A proline at the start of a helix marks the site studied here, on a GCN5-related N-acetyltransferase from Algoriphagus. Beside that helix lie a glycine-rich loop and several strands. The binder is a nanobody, numbered sequentially along its chain rather than by an antibody convention. Every structure and binding outcome below is computed, and none is measured.

Target: MFYDLLYRPRKSRFEIEVEDHVYAYIYFRKNEDRFELFFTFVPEEFRGKGIGEDLVLKTLDFIKKSGWQEIATCPFILAIKSKVARSHPRRSNRQFQSV

Starting nanobody: QVQLQESGGGSVQAGGSLTLSCAASGYTSSNYVRGWFRQAPGKENEGVAAIESKTGNTTYADSVKGRFTISRDNAKDTVYLRMNSLKPEDTAIYYCASVDITKDFDPSDTYWGQGTQVTVSS

The two are predicted to dock like this:
């Protein structure tokens, strides 16, 4: 998938433009140390194409690279995080403690 | 097909407690994420709490941490939201949502209940 992630702080969302003026997006609430990701939307015509997962993964990567924390209260986002965690278990965090 | 039915909503004074239930029927998978959203008038729909079926891992919105508890009863295929120390700002329609995570999934694969009203008066 070849969508660019857009950060829209005045709309309190991360988005991708799936078609001219048509967006999939994640709403957030931001405090001093983290993004609370609380809602995900994918337009009906674009569902079932992996766009929602792509949006979530790009959003999580952006937040991590920015030095911010996140918490997901949206079940879809939590589900994607669970899928990624099975591939890269956080329990092996000792591999990174000596940095 | 999966159907979700919420119950336990109602009116309560500030400081009071309610427990919401979300009973699922037609679910064929034991591997899911289920949670609660709420929508107050004039506000965006927001995730409140969620639980992963296999691990029991939970997450909560900052606004409800320490007051709300999500739990599951596997025998009844039911998820609960125990809401303590309720505030007027908790007033909303509460929706149960469920995602089957056994296979590839998309937000359109989210099952939604019909909602139950919670009203907290001061």

The nanobody's framework lies along the target's strands, CDR1 and CDR2 face the helix, and CDR3 reaches from helix to loop. Each design is made from and compared with the template, the best design so far.

## Design 1: small residues near the proline

G35I/A97F enlarges two binder residues, in CDR1 and CDR3, that only graze the target's P75. Computed binding goes down sharply, and no reliable pose emerges. There may be too little room beside the proline for both bulky side chains.

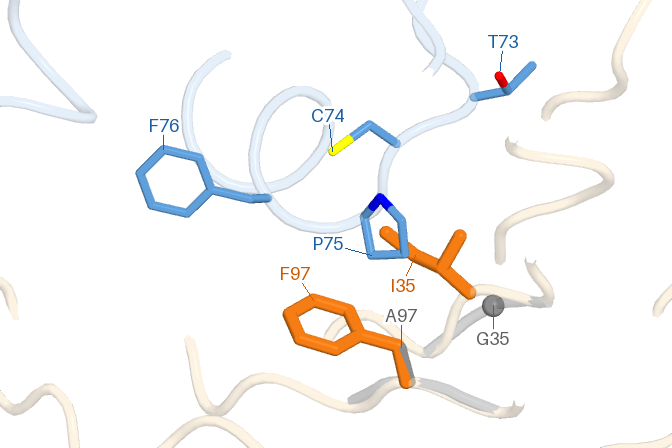
G35I/A97F overlaid on the template's pose near target C74, P75 and F76, with old side chains gray, new ones orange and target residues blue. Only one of the repeated predictions is pictured each time, with dashes for its possible hydrogen bonds; the discussion ignores those that don't recur across predictions.

## Design 2: helix and loop

In V33I/P107E, the CDR1 valine rests on target P75, L78 and A79, and the CDR3 proline on target V42, G52 and F76. The pair is predicted to stabilize the complex, and this design becomes the template.

I33 keeps the valine's partners. E107 keeps the proline's, adds target R47, and hydrogen-bonds to the backbone of target G48 and G52. Glycine-rich loops expose backbone NH groups that suit a carboxylate, which may outweigh the loss of two salt bridges to target K83 and R86. Neither edit is tested alone.

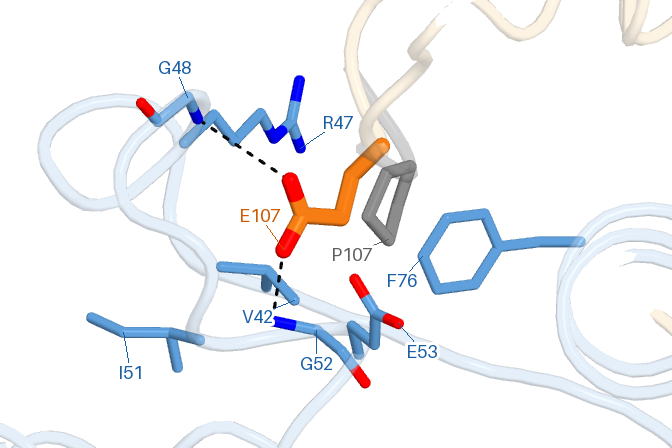
P107E among target V42, R47, G48, G52 and F76.

## Design 3: the helix face

I33R/F105T replaces the isoleucine on target P75, L78 and A79 and the CDR3 phenylalanine on target F76, A79, I80 and K83. The design is far less likely to bind, by the model, which cannot place it confidently. Arginine probably brings charge onto a nonpolar patch, while threonine covers much less surface than a ring.

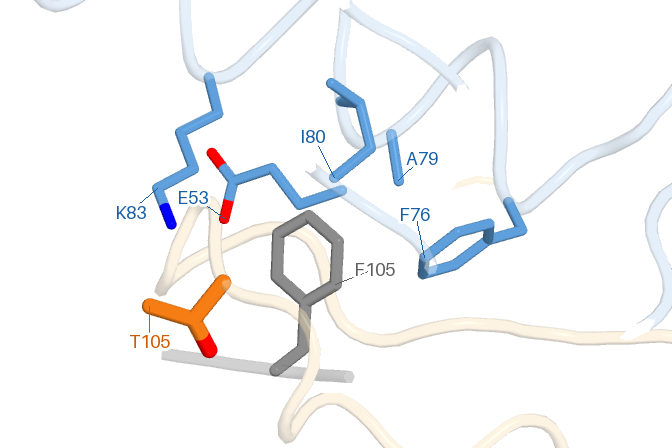
F105T overlaid on the template's pose beside target F76, A79, I80 and K83.

## Design 4: along CDR3

V99I/D106E/E107V alters the binder's contacts with target P75 and A79 (V99), G48 (D106) and the glycine-rich loop (E107). The set is predicted to be strongly deleterious.

The nanobody adopts another pose, with I99 on target F38 and no lasting contact from E106 or V107. Valine cannot make the glutamate's side-chain hydrogen bonds, which may contribute to the shift.

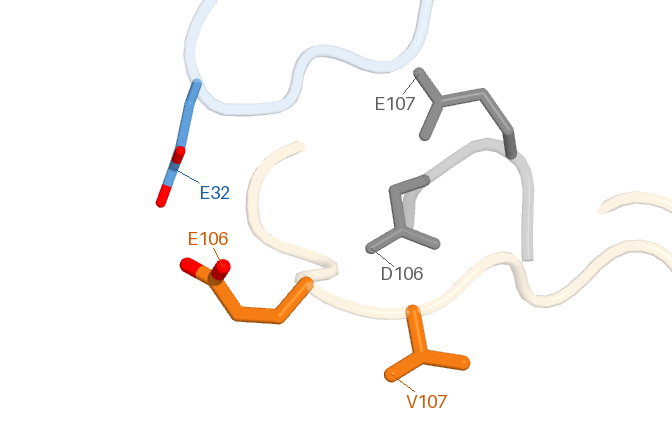
D106E/E107V near target E32, with the old binder laid onto the new pose.

## Design 5: serine, ring and carboxylate

S29Y/F105G/E107P changes a CDR1 serine with no stable contact, the ring on the target helix and the glutamate in the target loop. The result is far inferior by the score and has no dependable pose. Proline occupies position 107 in the starting design, so deleting the ring is the stronger suspect, though the edits are not separated.

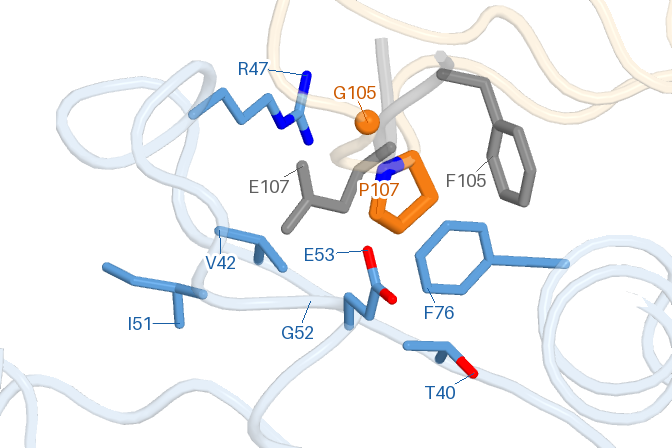
F105G/E107P near target V42, R47, G52 and F76.

## Design 6: an isomer at 33

I33L/D104S moves a branch in the side chain on target P75, L78 and A79, and replaces a CDR3 aspartate that brushes target K83. Mild as they look, the edits are predicted to destabilize the complex greatly, leaving its pose uncertain. The contacts offer little explanation, although leucine may fit less well than β-branched valine or isoleucine.

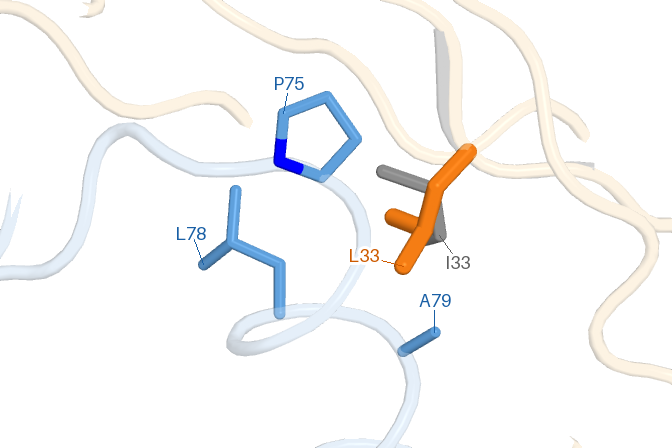
I33L overlaid on the template's pose against target P75, L78 and A79.

## Design 7: leucine, glycine and isoleucine

I33L/D104G/E107I revisits those two positions and also replaces the glutamate bonded to target G48 and G52. Computed binding falls steeply, with no trustworthy pose. Isoleucine lacks the polar atoms for those bonds, but changes at 33 and 104 could already account for the drop.

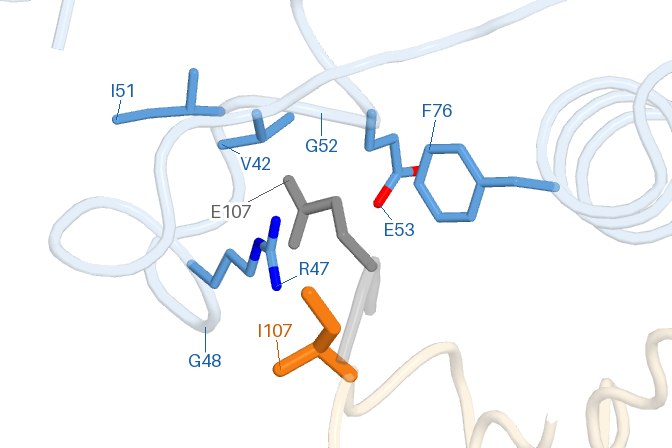
E107I overlaid on the template's pose among target V42, R47, G48, G52 and F76.

## Design 8: shorter side chains in CDR2

E52D/K54S shortens a glutamate that hydrogen-bonds to target S82 and a lysine with no persistent partner. The design is superior by the score and takes over as the template.

D52 now only skims target S82, and S54 finds no regular partner, so the contacts do not explain the gain. Removing a positive charge near target R86 may help.

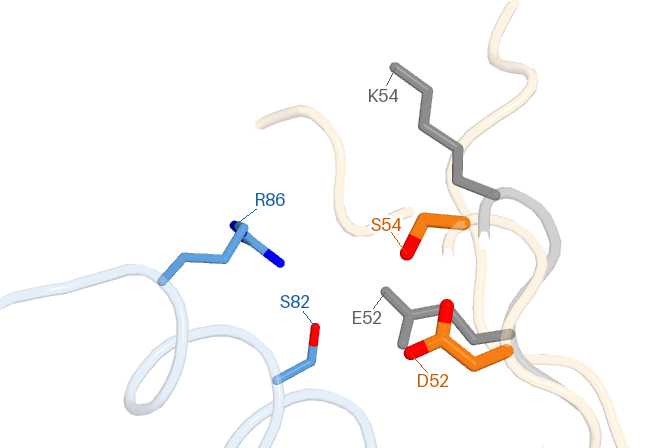
E52D/K54S beside target S82 and R86.

## Design 9: a hydroxyl on the ring

F105Y/D106G modifies the ring on target F76, A79, I80 and K83, and removes the aspartate now hydrogen-bonded to the backbone of target G48. The pair is predicted to be highly deleterious, and no convincing pose is found. The hydroxyl may be costly to bury, or glycine may loosen CDR3.

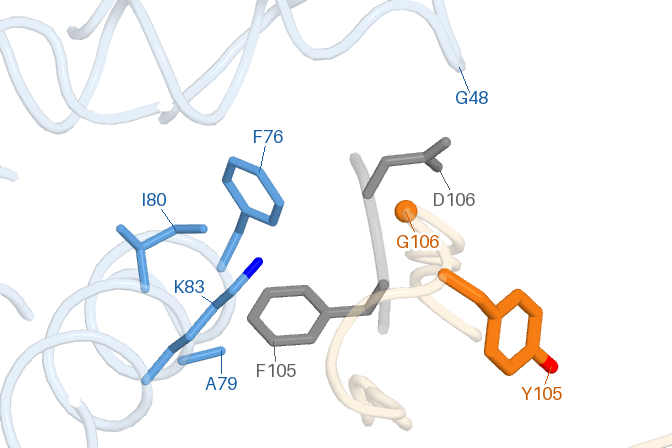
F105Y/D106G overlaid on the template's pose near target G48, F76, I80 and K83.

## Design 10: charge beside the loop

D106N/S108R neutralizes the aspartate on target G48 and replaces a CDR3 serine resting on target R47. By the model, this nanobody is much less likely to bind, and its placement is unresolved. Both edits make it more positive near a target arginine, so repulsion is a plausible cause.

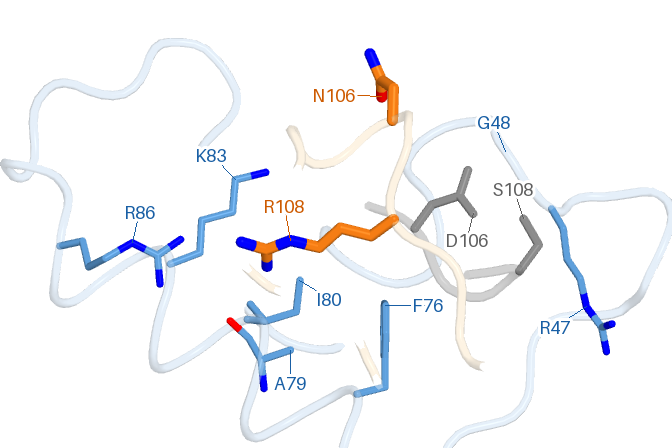
D106N/S108R overlaid on the template's pose near target R47 and G48.

## Design 11: two acidic positions

D52H/E107M replaces the aspartate grazing target S82 and the glutamate that touches target V42, R47 and F76 and bonds to G48. Computed binding goes down by a wide margin, and the pose is indeterminate. Methionine has a glutamate's reach without its charge, and both lost carboxylates lay near target arginines, which may matter.

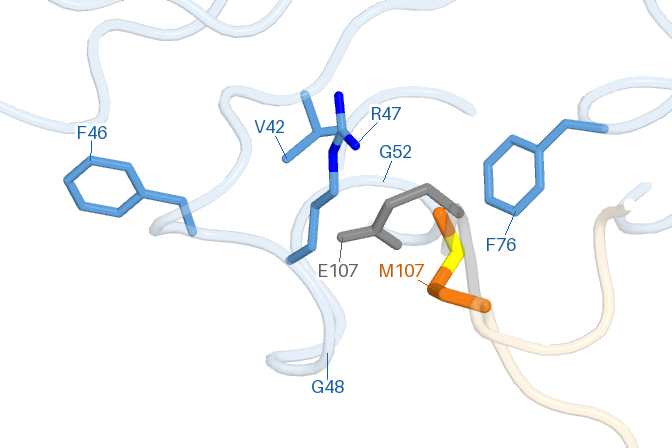
E107M overlaid on the template's pose among target V42, R47, G48 and F76.

## Design 12: three consecutive residues

F105Y/D106N/E107Y rewrites the stretch that covers the target helix and bonds to target G48. The edits are predicted to destabilize the complex severely, and they yield no credible pose. Two negative charges disappear, and a tyrosine at 107 may be too bulky for the loop.

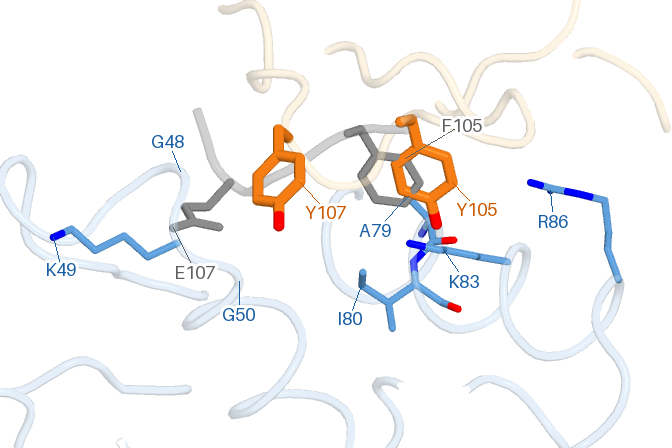
F105Y/E107Y overlaid on the template's pose near target G48, A79, I80 and K83.

## Design 13: across CDR3

A97V/K103E/D106T changes the alanine grazing target P75, a lysine without a steady contact and the aspartate bonded to target G48. The combination is predicted to be beneficial and is carried forward as the template.

V97 now sits against target P75, the backbone of E103 hydrogen-bonds to target K83, and T106 touches target G48 without the former bond. The binder's D52 gains a bond to target S82, while its T59 and I101 lose contacts with target T73 and R86. Modest filling beside the proline and a charge reversal near a lysine could both help, but their shares are unknown.

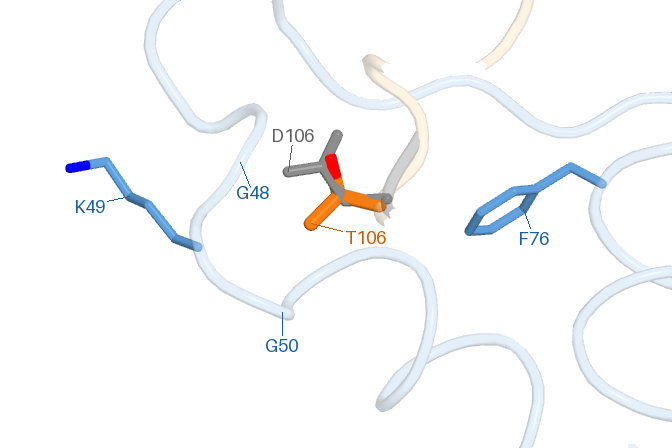
D106T beside target G48, K49, G50 and F76.

## Design 14: one edit in each CDR

In the template, the binder's N31 and S54 hydrogen-bond to target R86, and its V99 lies on target P75 and A79. N31F/S54T/V99S changes all three and is markedly inferior by the score, with no settled pose. Phenylalanine presumably forfeits a bond to the arginine, while serine weakens the nonpolar cover of the helix.

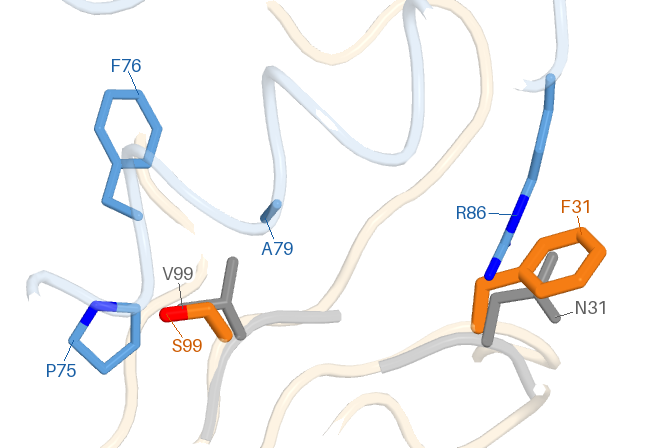
N31F/V99S overlaid on the template's pose near target P75, A79 and R86.

## Design 15: the CDR2 pair

D52T/S54G replaces an aspartate that now bonds to target S82 and forms a salt bridge with target R86, along with the serine bonded to that arginine. Computed binding drops heavily. Neither new residue holds a contact, suggesting that this polar network contributes substantially.

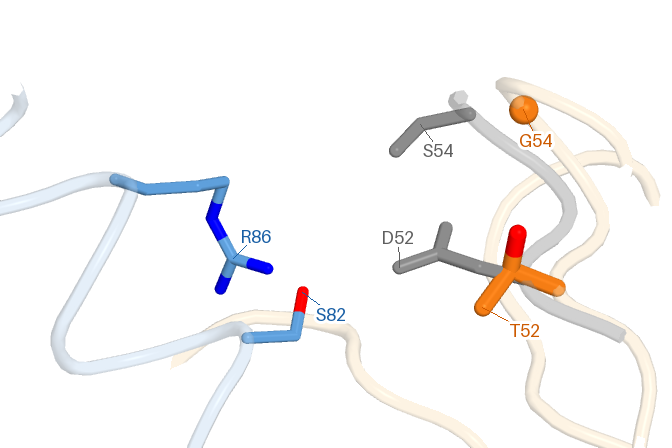
D52T/S54G beside target S82 and R86.

## Design 16: valine, aspartate and proline

I33V/F105D/E107P restores two starting residues, at the target's P75 patch and glycine-rich loop, and puts an acid in place of the ring on target F76, A79, I80 and K83. The design is far less likely to bind, by the model, and lacks a reliable pose. A carboxylate against this largely nonpolar surface is the likeliest cause.

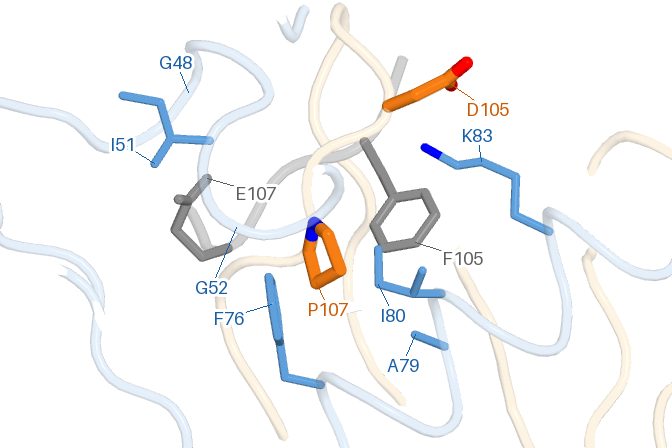
F105D/E107P near target G48, G52, F76, I80 and K83.

## What the target asks of a binder

The best design overall is design 13, which carries V33I/E52D/K54S/A97V/K103E/D106T/P107E. It is far superior to the start by the score, and its interface is predicted with confidence.

Final nanobody: QVQLQESGGGSVQAGGSLTLSCAASGYTSSNYIRGWFRQAPGKENEGVAAIDSSTGNTTYADSVKGRFTISRDNAKDTVYLRMNSLKPEDTAIYYCVSVDITEDFTESDTYWGQGTQVTVSS

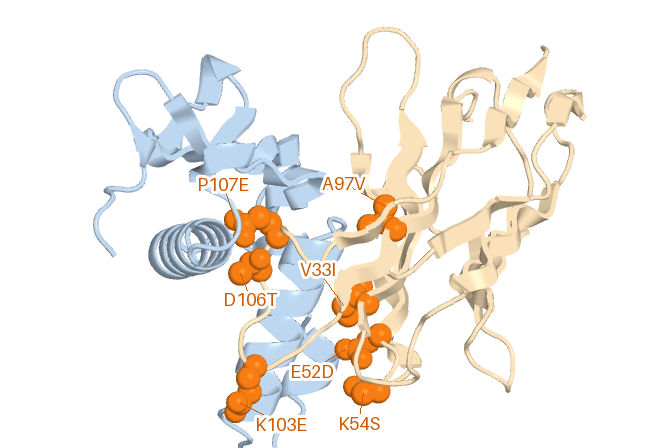
The whole final complex, with the target pale blue, the binder pale orange and side chains that differ from the start as orange spheres.

The predictions favor nonpolar cover for the target helix around P75 and A79: compact, β-branched side chains at binder positions 33, 97 and 99, with I101 alongside and phenylalanine at 105. At the edges they favor polar partners: glutamate at 107 for the backbone of target G48 and G52, and N31, D52 and S54 around target R86. The unedited framework supplies the rest, with F37 on target F39, C74 and P75, G47 bonded to the backbone of target F38, and E46 and D62 paired with target R29 and R34.

The predictions disfavor combined bulk at 35 and 97, charged or small polar residues on the helix patch, added positive charge near target R47, and replacement of F105 or E107. Because every design combines edits, these preferences are inferred from groups of changes.